# Designing an antibody against NADPH-dependent 7-cyano-7-deazaguanine reductase

Target, from a Planctomycetota bacterium: MPTDPAPSHDSLETFPNPRPGREFDIVIEAPEFTCVCPKTGHPDFATIRLTYTPDEKCVELKAYKLYIHAWRNVGIFHEAVTNKIADDLIAALEPVRLKLEGLFHAHGGITTSVIVNYDHNA

Starting antibody Fv, with heavy (H:) and light (L:) chains each numbered sequentially: VH: EVQLVESGAEVKKPGSSVKVSCKASGGKFSDYVITWVRQAPGQGLEWVGGFNSLRGTANYAQKFQGRVTITADESTSTAYMELTSLTSEDTAVYYCARSHVDEPSQLDPWGQGTLVTVSS VL: DIQLTQSPSSLSASVGDRVTITCQASQDISDRLNWYQQKPGKAPNLLIYDADKLHTGVPSRFRGSGSGTDFTFTISSLQPEDIATYYCQQGYSRPRTFGQGTRLEIK

The predicted pose of the binder on its target:
């Protein structure tokens, strides 16, 4: 079955950090993330938790919501989608630090958590 | 009054490296970003990269990634830009400029510029 | 990278003329556009920041406007000392990028 193409980082609109001289973290949870298991064609469900220390840019929340929603018909493994979302956010935000957590619901009695950590200085 | 004073002109051979210094007077060093911008003869301005003294982070334009290193010495209020593997296309005036960490893209003041000439 | 295109690339005008230079960004950069003046043999000087804000000590004949992708720089009454090349620069993202410059001469 054909599935939708993955969204790109270009759809992640940003706005200037209002306090670029202050260090602070932003936490955004998307508890209703859905994508498609490429093996079975069934939906996978997750909470996507983004934590980042902004440098010069913050993600615009409406754009983030739409970006997350665009995954709902994309066939992709848990490990791949979590990493792709992290890569897209790093490209769009250029943060000081970022942590992206894909907290997937049980699948055959197993839950999977995929955690991506990024540090500009690493 | 804040001043940025750069090191003197350099003549280099292809394949060598250059390190330009930029000494800042005035202000608290950790409040500032030091930016390097170059200008080839008769050409426009090109951002090379910058160093955010508050965060201790450097950022570089993609075309210089792997060839440029920007560092700073807070104790002397001096920033440095080192560019390696020089070619004749690197001949330019290299300016340092300063911005406050709260407005990191607003470049004021600028140094007087350092001419780097790369020739055989 | 965000590309900035200035128009015109050069112009000549008479003292007292109104001069207009435009800068177009390849994507929305909000109000994060700065304007610099560079006189021959000198480093650039900041004139306008964040599209429309006049830097301290800059004469009021200089003005900026715009947001998003289209920006305008205006000299309301050209003076002899305004001979320079003018550059726009976006501060929205890294790398910072500059327009190609507009060389202004007086007839």
């Amino acid at each position: 079955m054909p599935t939708d193409p993955a969204p790109s980082h270009d759809s992640l609109e940003t706005f200037p950090n209002p306090r670029p001289g202050r260090e602070f973290d932003i936490v955004i949870e998307a508890p209703e993330f859905t994508c498609v298991c490429p093996k079975t064609g069934h939906p996978d469900f997750a909470t996507i938790r983004l934590t980042y220390t902004p440098d010069e840019k913050c993600v615009e929340l409406k754009a983030y919501k739409l970006y997350i929603h665009a995954w709902r018909n994309v066939g992709i493994f848990h490990e791949a989608v979590t990493n792709k979302i992290a890569d897209d956010l790093i490209a769009a935000l250029e943060p000081v630090r970022l942590k992206l957590e894909g907290l997937f619901h049980a699948h055959g009695g197993i839950t999977t958590s995929v955690i991506v950590n990024y540090d500009h200085n690493a | 009054e804040v001043q940025l004073v750069e090191s003197g002109a350099e003549v280099k051979k292809p394949g060598s490296s250059v390190k330009v210094s930029c000494k800042a007077s005035g202000g608290k060093f950790s409040d500032y970003v030091i930016t390097w911008v170059r200008q080839a003869p008769g050409q426009g301005l090109e951002w090379v990269g910058g160093f955010n003294s508050l965060r201790g982070t450097a950022n570089y334009a993609q075309k210089f990634q792997g060839r440029v290193t920007i560092t700073a010495d807070e104790s002397t209020s001096t920033a440095y830009m080192e560019l390696t593997s020089l070619t004749s296309e690197d001949t330019a005036v290299y300016y340092c400029a300063r911005s406050h960490v709260d407005e990191p893209s607003q470049l004021d003041p600028w140094g007087q510029g350092t001419l780097v000439t790369v020739s055989s | 990278d965000i590309q900035l295109t200035q128009s015109p690339s050069s112009l000549s005008a008479s003292v007292g003329d109104r001069v207009t230079i435009t800068c177009q960004a390849s994507q929305d950069i909000s109000d994060r556009l700065n304007w610099y003046q560079q006189k021959p043999g000198k480093a650039p000087n900041l004139l306008i920041y964040d599209a429309d804000k006049l830097h301290t000590g800059v004469p009021s004949r200089f003005r900026g406007s715009g947001s998003g992708t289209d920006f305008t720089f205006t000299i309301s009454s050209l003076q002899p000392e305004d001979i320079a090349t003018y550059y726009c620069q976006q501060g929205y993202s890294r790398p910072r990028t500059f327009g190609q410059g507009t060389r202004l001469e007086i007839k």

Every structure and outcome here is computed, and none is measured.

## The heavy chain and the target's Pro20–Glu23 loop

Q: H:Arg55 in CDR-H2 forms a salt bridge with target Asp55, hydrogen-bonds to the Pro20 and Pong54 backbones, and packs against Asp55 and Val96. What does H:Arg55→Ser do?

A: Predicted affinity falls sharply, and the antibody has no reliable placement. Serine probably lacks both the reach and the charge for these contacts.

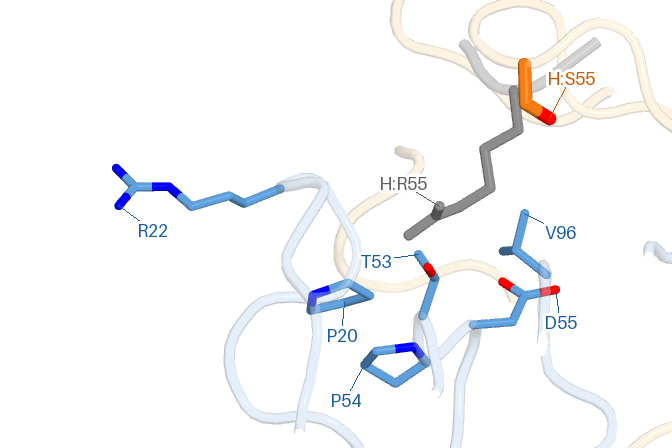
H:Arg55→Ser overlaid on the earlier pose near target Pro20, Pro54, Asp55 and Val96, with the old side chain gray, the new one orange and the target blue. Each close-up shows one of several predicted models, with close polar atoms joined by dashes; a bond that most other predictions lack is treated as absent in the text.

Q: H:Asp102 in CDR-H3 hydrogen-bonds to the target's Gly21 backbone. How does H:Asp102→Glu fare?

A: The modelled interface improves, making this the best design so far. Glutamate keeps the hydrogen bond, packs against Gly21 and adds a salt bridge to target Arg19. The extra methylene likely brings its charge within reach.

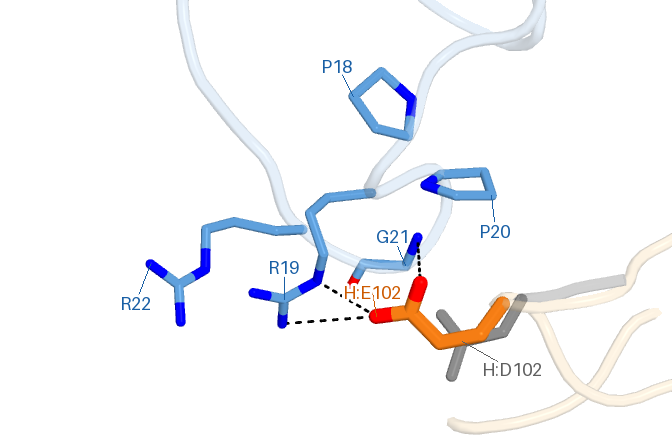
H:Asp102→Glu beside target Arg19, Pro20 and Gly21.

Q: H:Leu54 in CDR-H2 rests against target Gly21. What follows from H:Leu54→Phe?

A: Predicted affinity rises, and the change is kept. The ring contacts target Arg22 as well as Gly21. Glycine leaves the backbone exposed, which plausibly suits a broad, flat side chain.

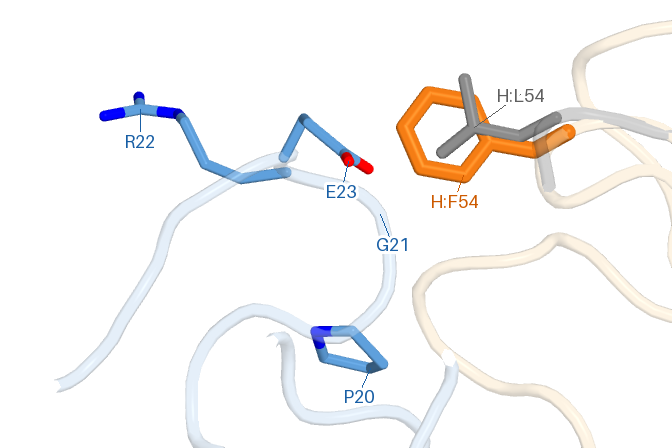
H:Leu54→Phe with target Gly21 and Arg22.

Q: With H:Phe54 lying on target Gly21 and Arg22, what does H:Phe54→Tyr bring?

A: The modelled interface deteriorates, so phenylalanine stays. Tyrosine only grazes Gly21, Arg22 and Glu23, and H:Arg55 loses a salt bridge it had gained with target Glu23. The hydroxyl may keep the ring from settling.

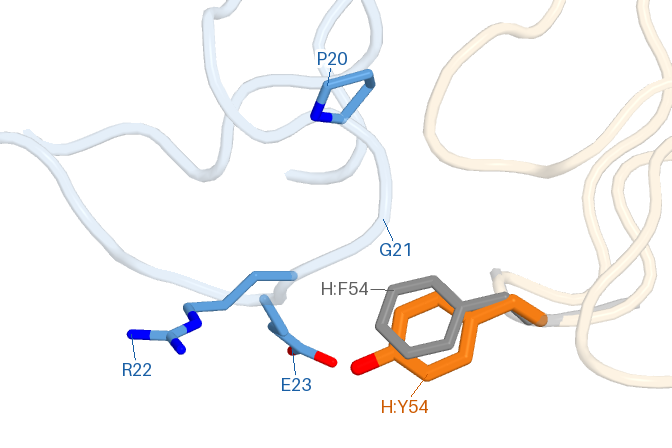
H:Phe54→Tyr near target Gly21, Arg22 and Glu23.

## Around the target's Asp55 and Glu56

Q: H:Arg55 pairs with target Glu23 and Asp55, and H:Pro104 packs against Glu56. In CDR-L3, L:Ser93 hydrogen-bonds to Lys57, while L:Arg94 forms salt bridges with Asp55, Glu56 and Glu94. What comes of H:Arg55→Lys + H:Pro104→Val + L:Ser93→Asp + L:Arg94→Asp?

A: A steep fall in predicted affinity leaves no dependable pose, and the design is dropped. Aspartate at L:94 would face an acidic patch, making repulsion a likely factor, but the changes cannot be judged separately.

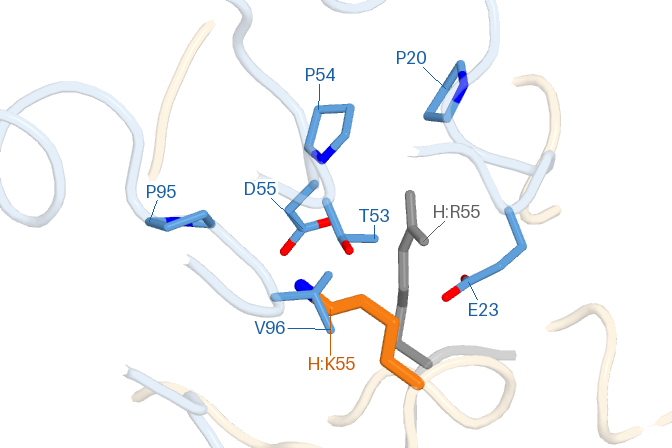
H:Arg55→Lys overlaid on the earlier pose near target Glu23, Asp55 and Val96.

Q: What about L:Arg94→His alone, at the position that bridges target Asp55, Glu56 and Glu94?

A: Predicted affinity again falls steeply, with no trustworthy pose, so arginine remains. Histidine is shorter and mostly uncharged at neutral pH, and probably cannot satisfy this cluster of acids.

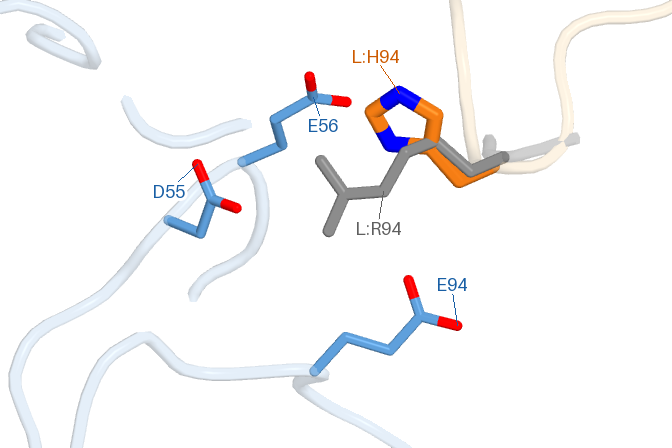
L:Arg94→His overlaid on the earlier pose beside target Asp55, Glu56 and Glu94.

Q: H:Arg55 pairs with target Glu23 and Asp55, H:Val101 touches Gly21, H:Glu102 pairs with Arg19, and L:Arg32 lies against Pro16. How does H:Arg55→His + H:Val101→Arg + H:Glu102→Gln + L:Arg32→Phe fare?

A: The modelled interface deteriorates badly, its placement becomes uncertain, and none of the changes is kept. Removing the charges at H:55 and H:102 is a plausible cause, though neither is isolated here.

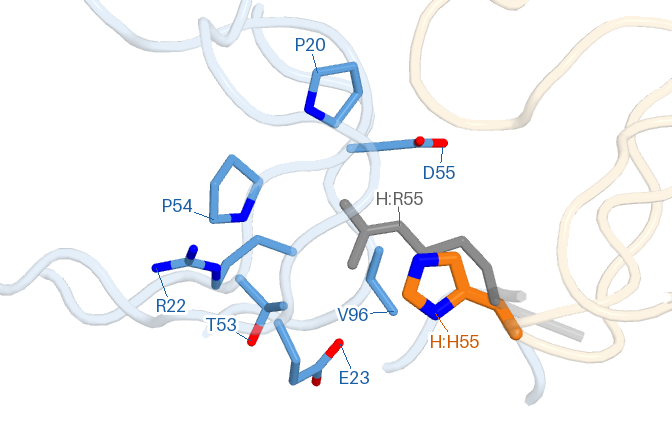
H:Arg55→His overlaid on the earlier pose near target Pro20, Glu23 and Asp55.

## CDR-L1 and the target's Thr14–Pro16 strand

Q: H:Gly56 hydrogen-bonds through its backbone to target Asn121, while H:Gln106, L:Ser30 and L:Leu33 make no lasting target contact. What does H:Gly56→Lys + H:Gln106→Met + L:Ser30→Tyr + L:Leu33→Phe do?

A: Predicted affinity rises, and all four changes enter the best design so far. L:Tyr30 hydrogen-bonds to the target's Thr14 backbone and packs against Phe15 and Pro16. L:Tyr92 regains a hydrogen bond to Thr14 and adds packing against Phe15 and Lys57. H:Lys56 keeps the backbone bond, and H:Met106 and L:Phe33 still have no steady contact. Aromatic cover of the strand may explain the gain, but no change is tested alone.

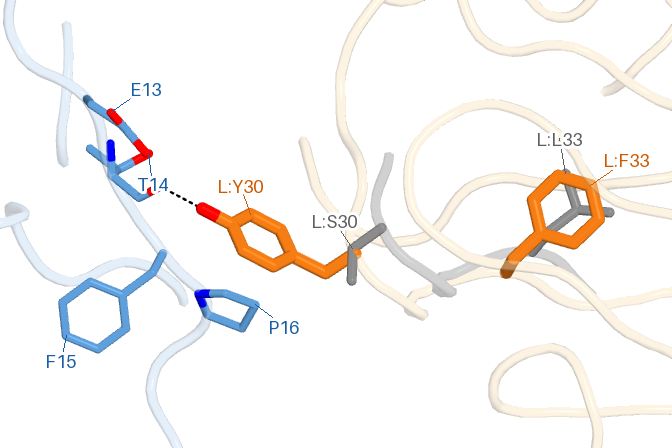
L:Ser30→Tyr + L:Leu33→Phe with target Thr14, Phe15 and Pro16.

## CDR-H2 and CDR-H3

Q: H:Arg55 links the target's Pro20 and Pro54 backbones, pairs with Glu23 and Asp55, and touches Val96. What happens with H:Arg55→Trp?

A: The modelled interface deteriorates severely, with no credible pose, and arginine stays. Tryptophan is large, but bulk apparently cannot replace a flexible, charged hydrogen-bond donor.

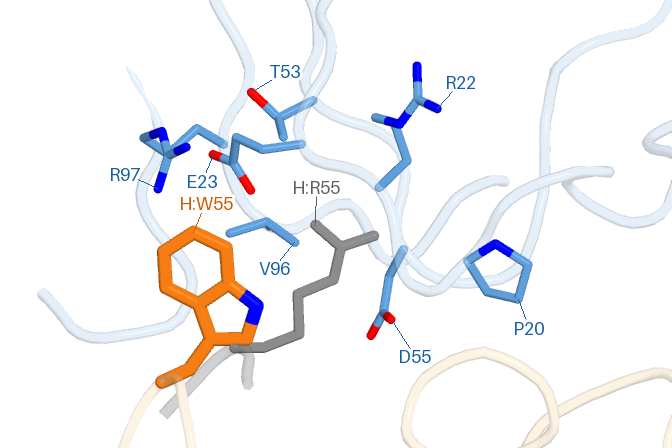
H:Arg55→Trp overlaid on the earlier pose near target Glu23, Asp55 and Val96.

Q: H:Glu102 pairs with target Arg19, and both hydrogen-bonds to and packs against Gly21. What does H:Glu102→Tyr give?

A: Predicted affinity falls a long way, so glutamate is retained. Tyrosine keeps only the packing on Gly21, while H:Arg55 regains packing against Asp55. Those contacts seem a poor trade for the salt bridge and hydrogen bond.

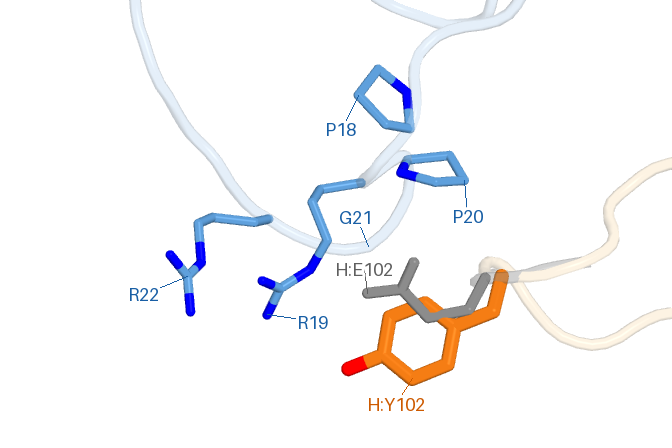
H:Glu102→Tyr beside target Arg19 and Gly21.

Q: Next door, H:Val101 also packs against target Gly21. How does H:Val101→Tyr turn out?

A: The modelled interface deteriorates, and valine stays. Tyrosine still touches Gly21 and H:Arg55 packs against Asp55, but H:Phe54 loses Arg22, and H:Glu102 loses its bonds to Arg19 and Gly21. The larger ring probably displaces its neighbours.

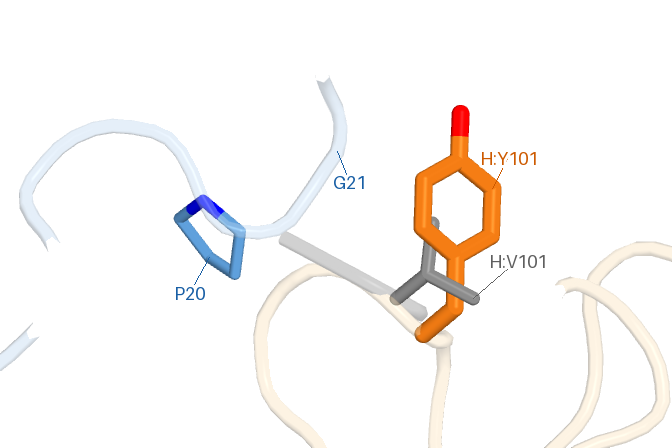
H:Val101→Tyr with target Pro20 and Gly21.

## CDR-L3 and the heavy-chain loops

Q: L:Ser93 hydrogen-bonds to target Lys57. What is the effect of L:Ser93→Ile?

A: Predicted affinity falls markedly, and the change is discarded. Isoleucine packs against Lys57 but cannot hydrogen-bond through its side chain. The lysine likely prefers a small polar partner.

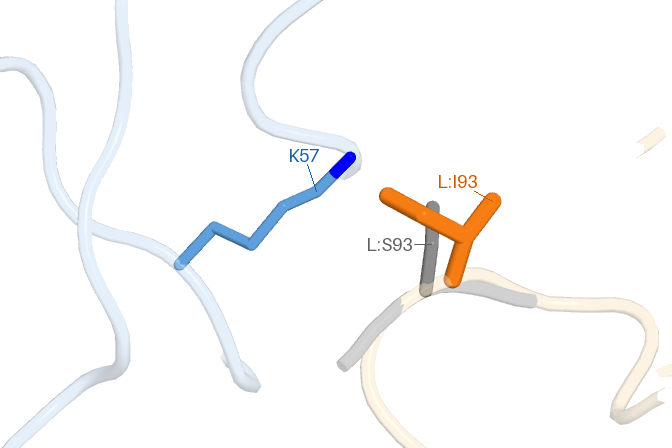
L:Ser93→Ile beside target Lys57.

Q: H:Phe54 covers target Gly21 and Arg22, H:Ala58 makes a backbone hydrogen bond to His120, and L:Arg32 touches Pro16. L:Tyr92 hydrogen-bonds to Thr14 and packs against Phe15, Pro16 and Lys57. What follows from H:Phe54→Leu + H:Ala58→Ser + L:Arg32→Tyr + L:Tyr92→Gly?

A: The modelled interface deteriorates greatly, so the best design so far stands. H:Ser58 and L:Tyr32 preserve the old contacts and H:Arg55 packs against Asp55, but H:Leu54 loses Arg22 and L:Gly92 holds no steady contact. L:Tyr30 also loses Phe15, and L:Ser93 its bond to Lys57. Removing the L:92 ring probably matters, although leucine at H:54 has already fared worse than phenylalanine.

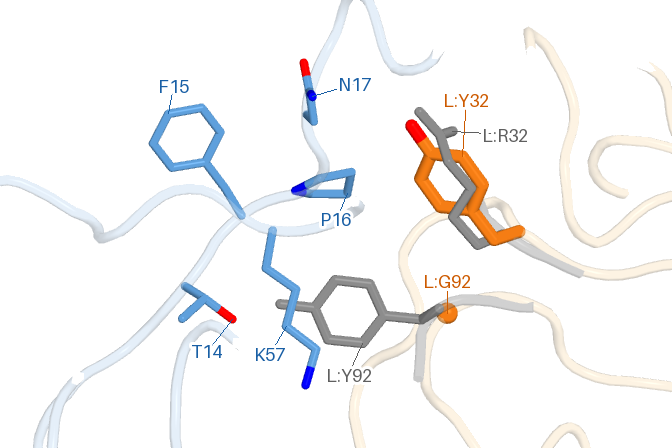
L:Tyr92→Gly + L:Arg32→Tyr with target Thr14, Phe15, Pro16 and Lys57.

Q: Back in CDR-H3, where H:Glu102 engages target Arg19 and Gly21, what does H:Glu102→Val do?

A: There is a large fall in predicted affinity, and glutamate stays. Valine merely brushes Pro20 and Gly21, H:Arg55 loses its salt bridge to Glu23, and L:Tyr92 its packing against Lys57. Taken with aspartate and tyrosine, this suggests the position needs both length and negative charge.

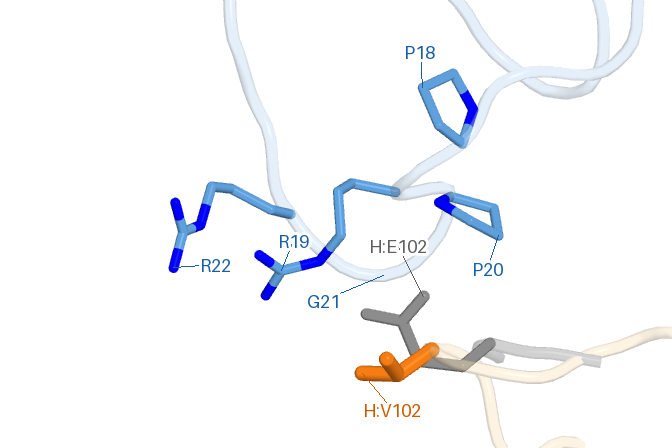
H:Glu102→Val near target Arg19, Pro20 and Gly21.

Q: H:Lys56 makes a backbone hydrogen bond to target Asn121, L:Gly91 grazes Glu56, L:Ser93 bonds to Lys57, and L:Arg96 pairs with Glu56. How does H:Lys56→Arg + L:Gly91→Ser + L:Ser93→Ala + L:Arg96→Lys fare?

A: The modelled interface deteriorates substantially, and the design is set aside. H:Arg56, L:Ser91 and L:Lys96 keep the earlier contacts, while H:Arg55 gains packing against Asp55 and H:Asn59 a hydrogen bond to His120. However, L:Ala93 loses Lys57, and L:Arg94 its salt bridge to target Glu94. The missing L:93 hydroxyl echoes the isoleucine result, but blame cannot be assigned to one change.

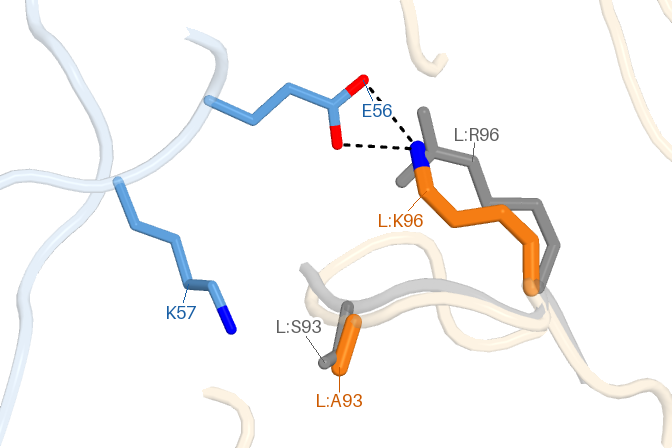
L:Arg96→Lys + L:Ser93→Ala beside target Glu56 and Lys57.

## What this target wants

The best design overall carries H:Leu54→Phe + H:Gly56→Lys + H:Asp102→Glu + H:Gln106→Met + L:Ser30→Tyr + L:Leu33→Phe. Its interface is confidently modelled, and its predicted affinity is far above that of the start.

Final sequence: VH: EVQLVESGAEVKKPGSSVKVSCKASGGKFSDYVITWVRQAPGQGLEWVGGFNSFRKTANYAQKFQGRVTITADESTSTAYMELTSLTSEDTAVYYCARSHVEEPSMLDPWGQGTLVTVSS VL: DIQLTQSPSSLSASVGDRVTITCQASQDIYDRFNWYQQKPGKAPNLLIYDADKLHTGVPSRFRGSGSGTDFTFTISSLQPEDIATYYCQQGYSRPRTFGQGTRLEIK

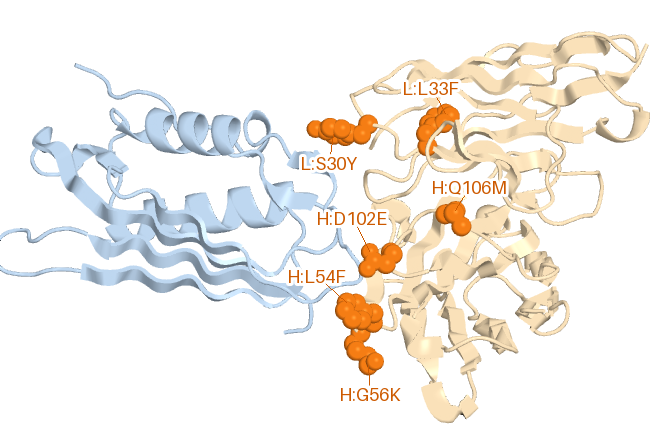
The whole final complex, with the target pale blue, the antibody pale orange and side chains that differ from the start as orange spheres.

The predictions favor long, charged side chains at the core contacts: H:Arg55 for target Glu23, Asp55 and the nearby backbone, L:Arg94 for Asp55, Glu56 and Glu94, and H:Glu102 for Arg19. L:Arg96 adds a salt bridge to Glu56, though it is never varied alone.

Around target Gly21, they favor phenylalanine at H:54 and compact valine at H:101. Target Lys57 appears to want a small hydrogen-bonding partner such as L:Ser93. Tyrosines at L:30 and L:92 cover the Thr14–Pro16 strand, with support that comes only from combined changes.

They argue against neutralizing the core charges, placing tyrosine at H:54 or H:101, and trading a salt bridge or hydrogen bond for packing alone.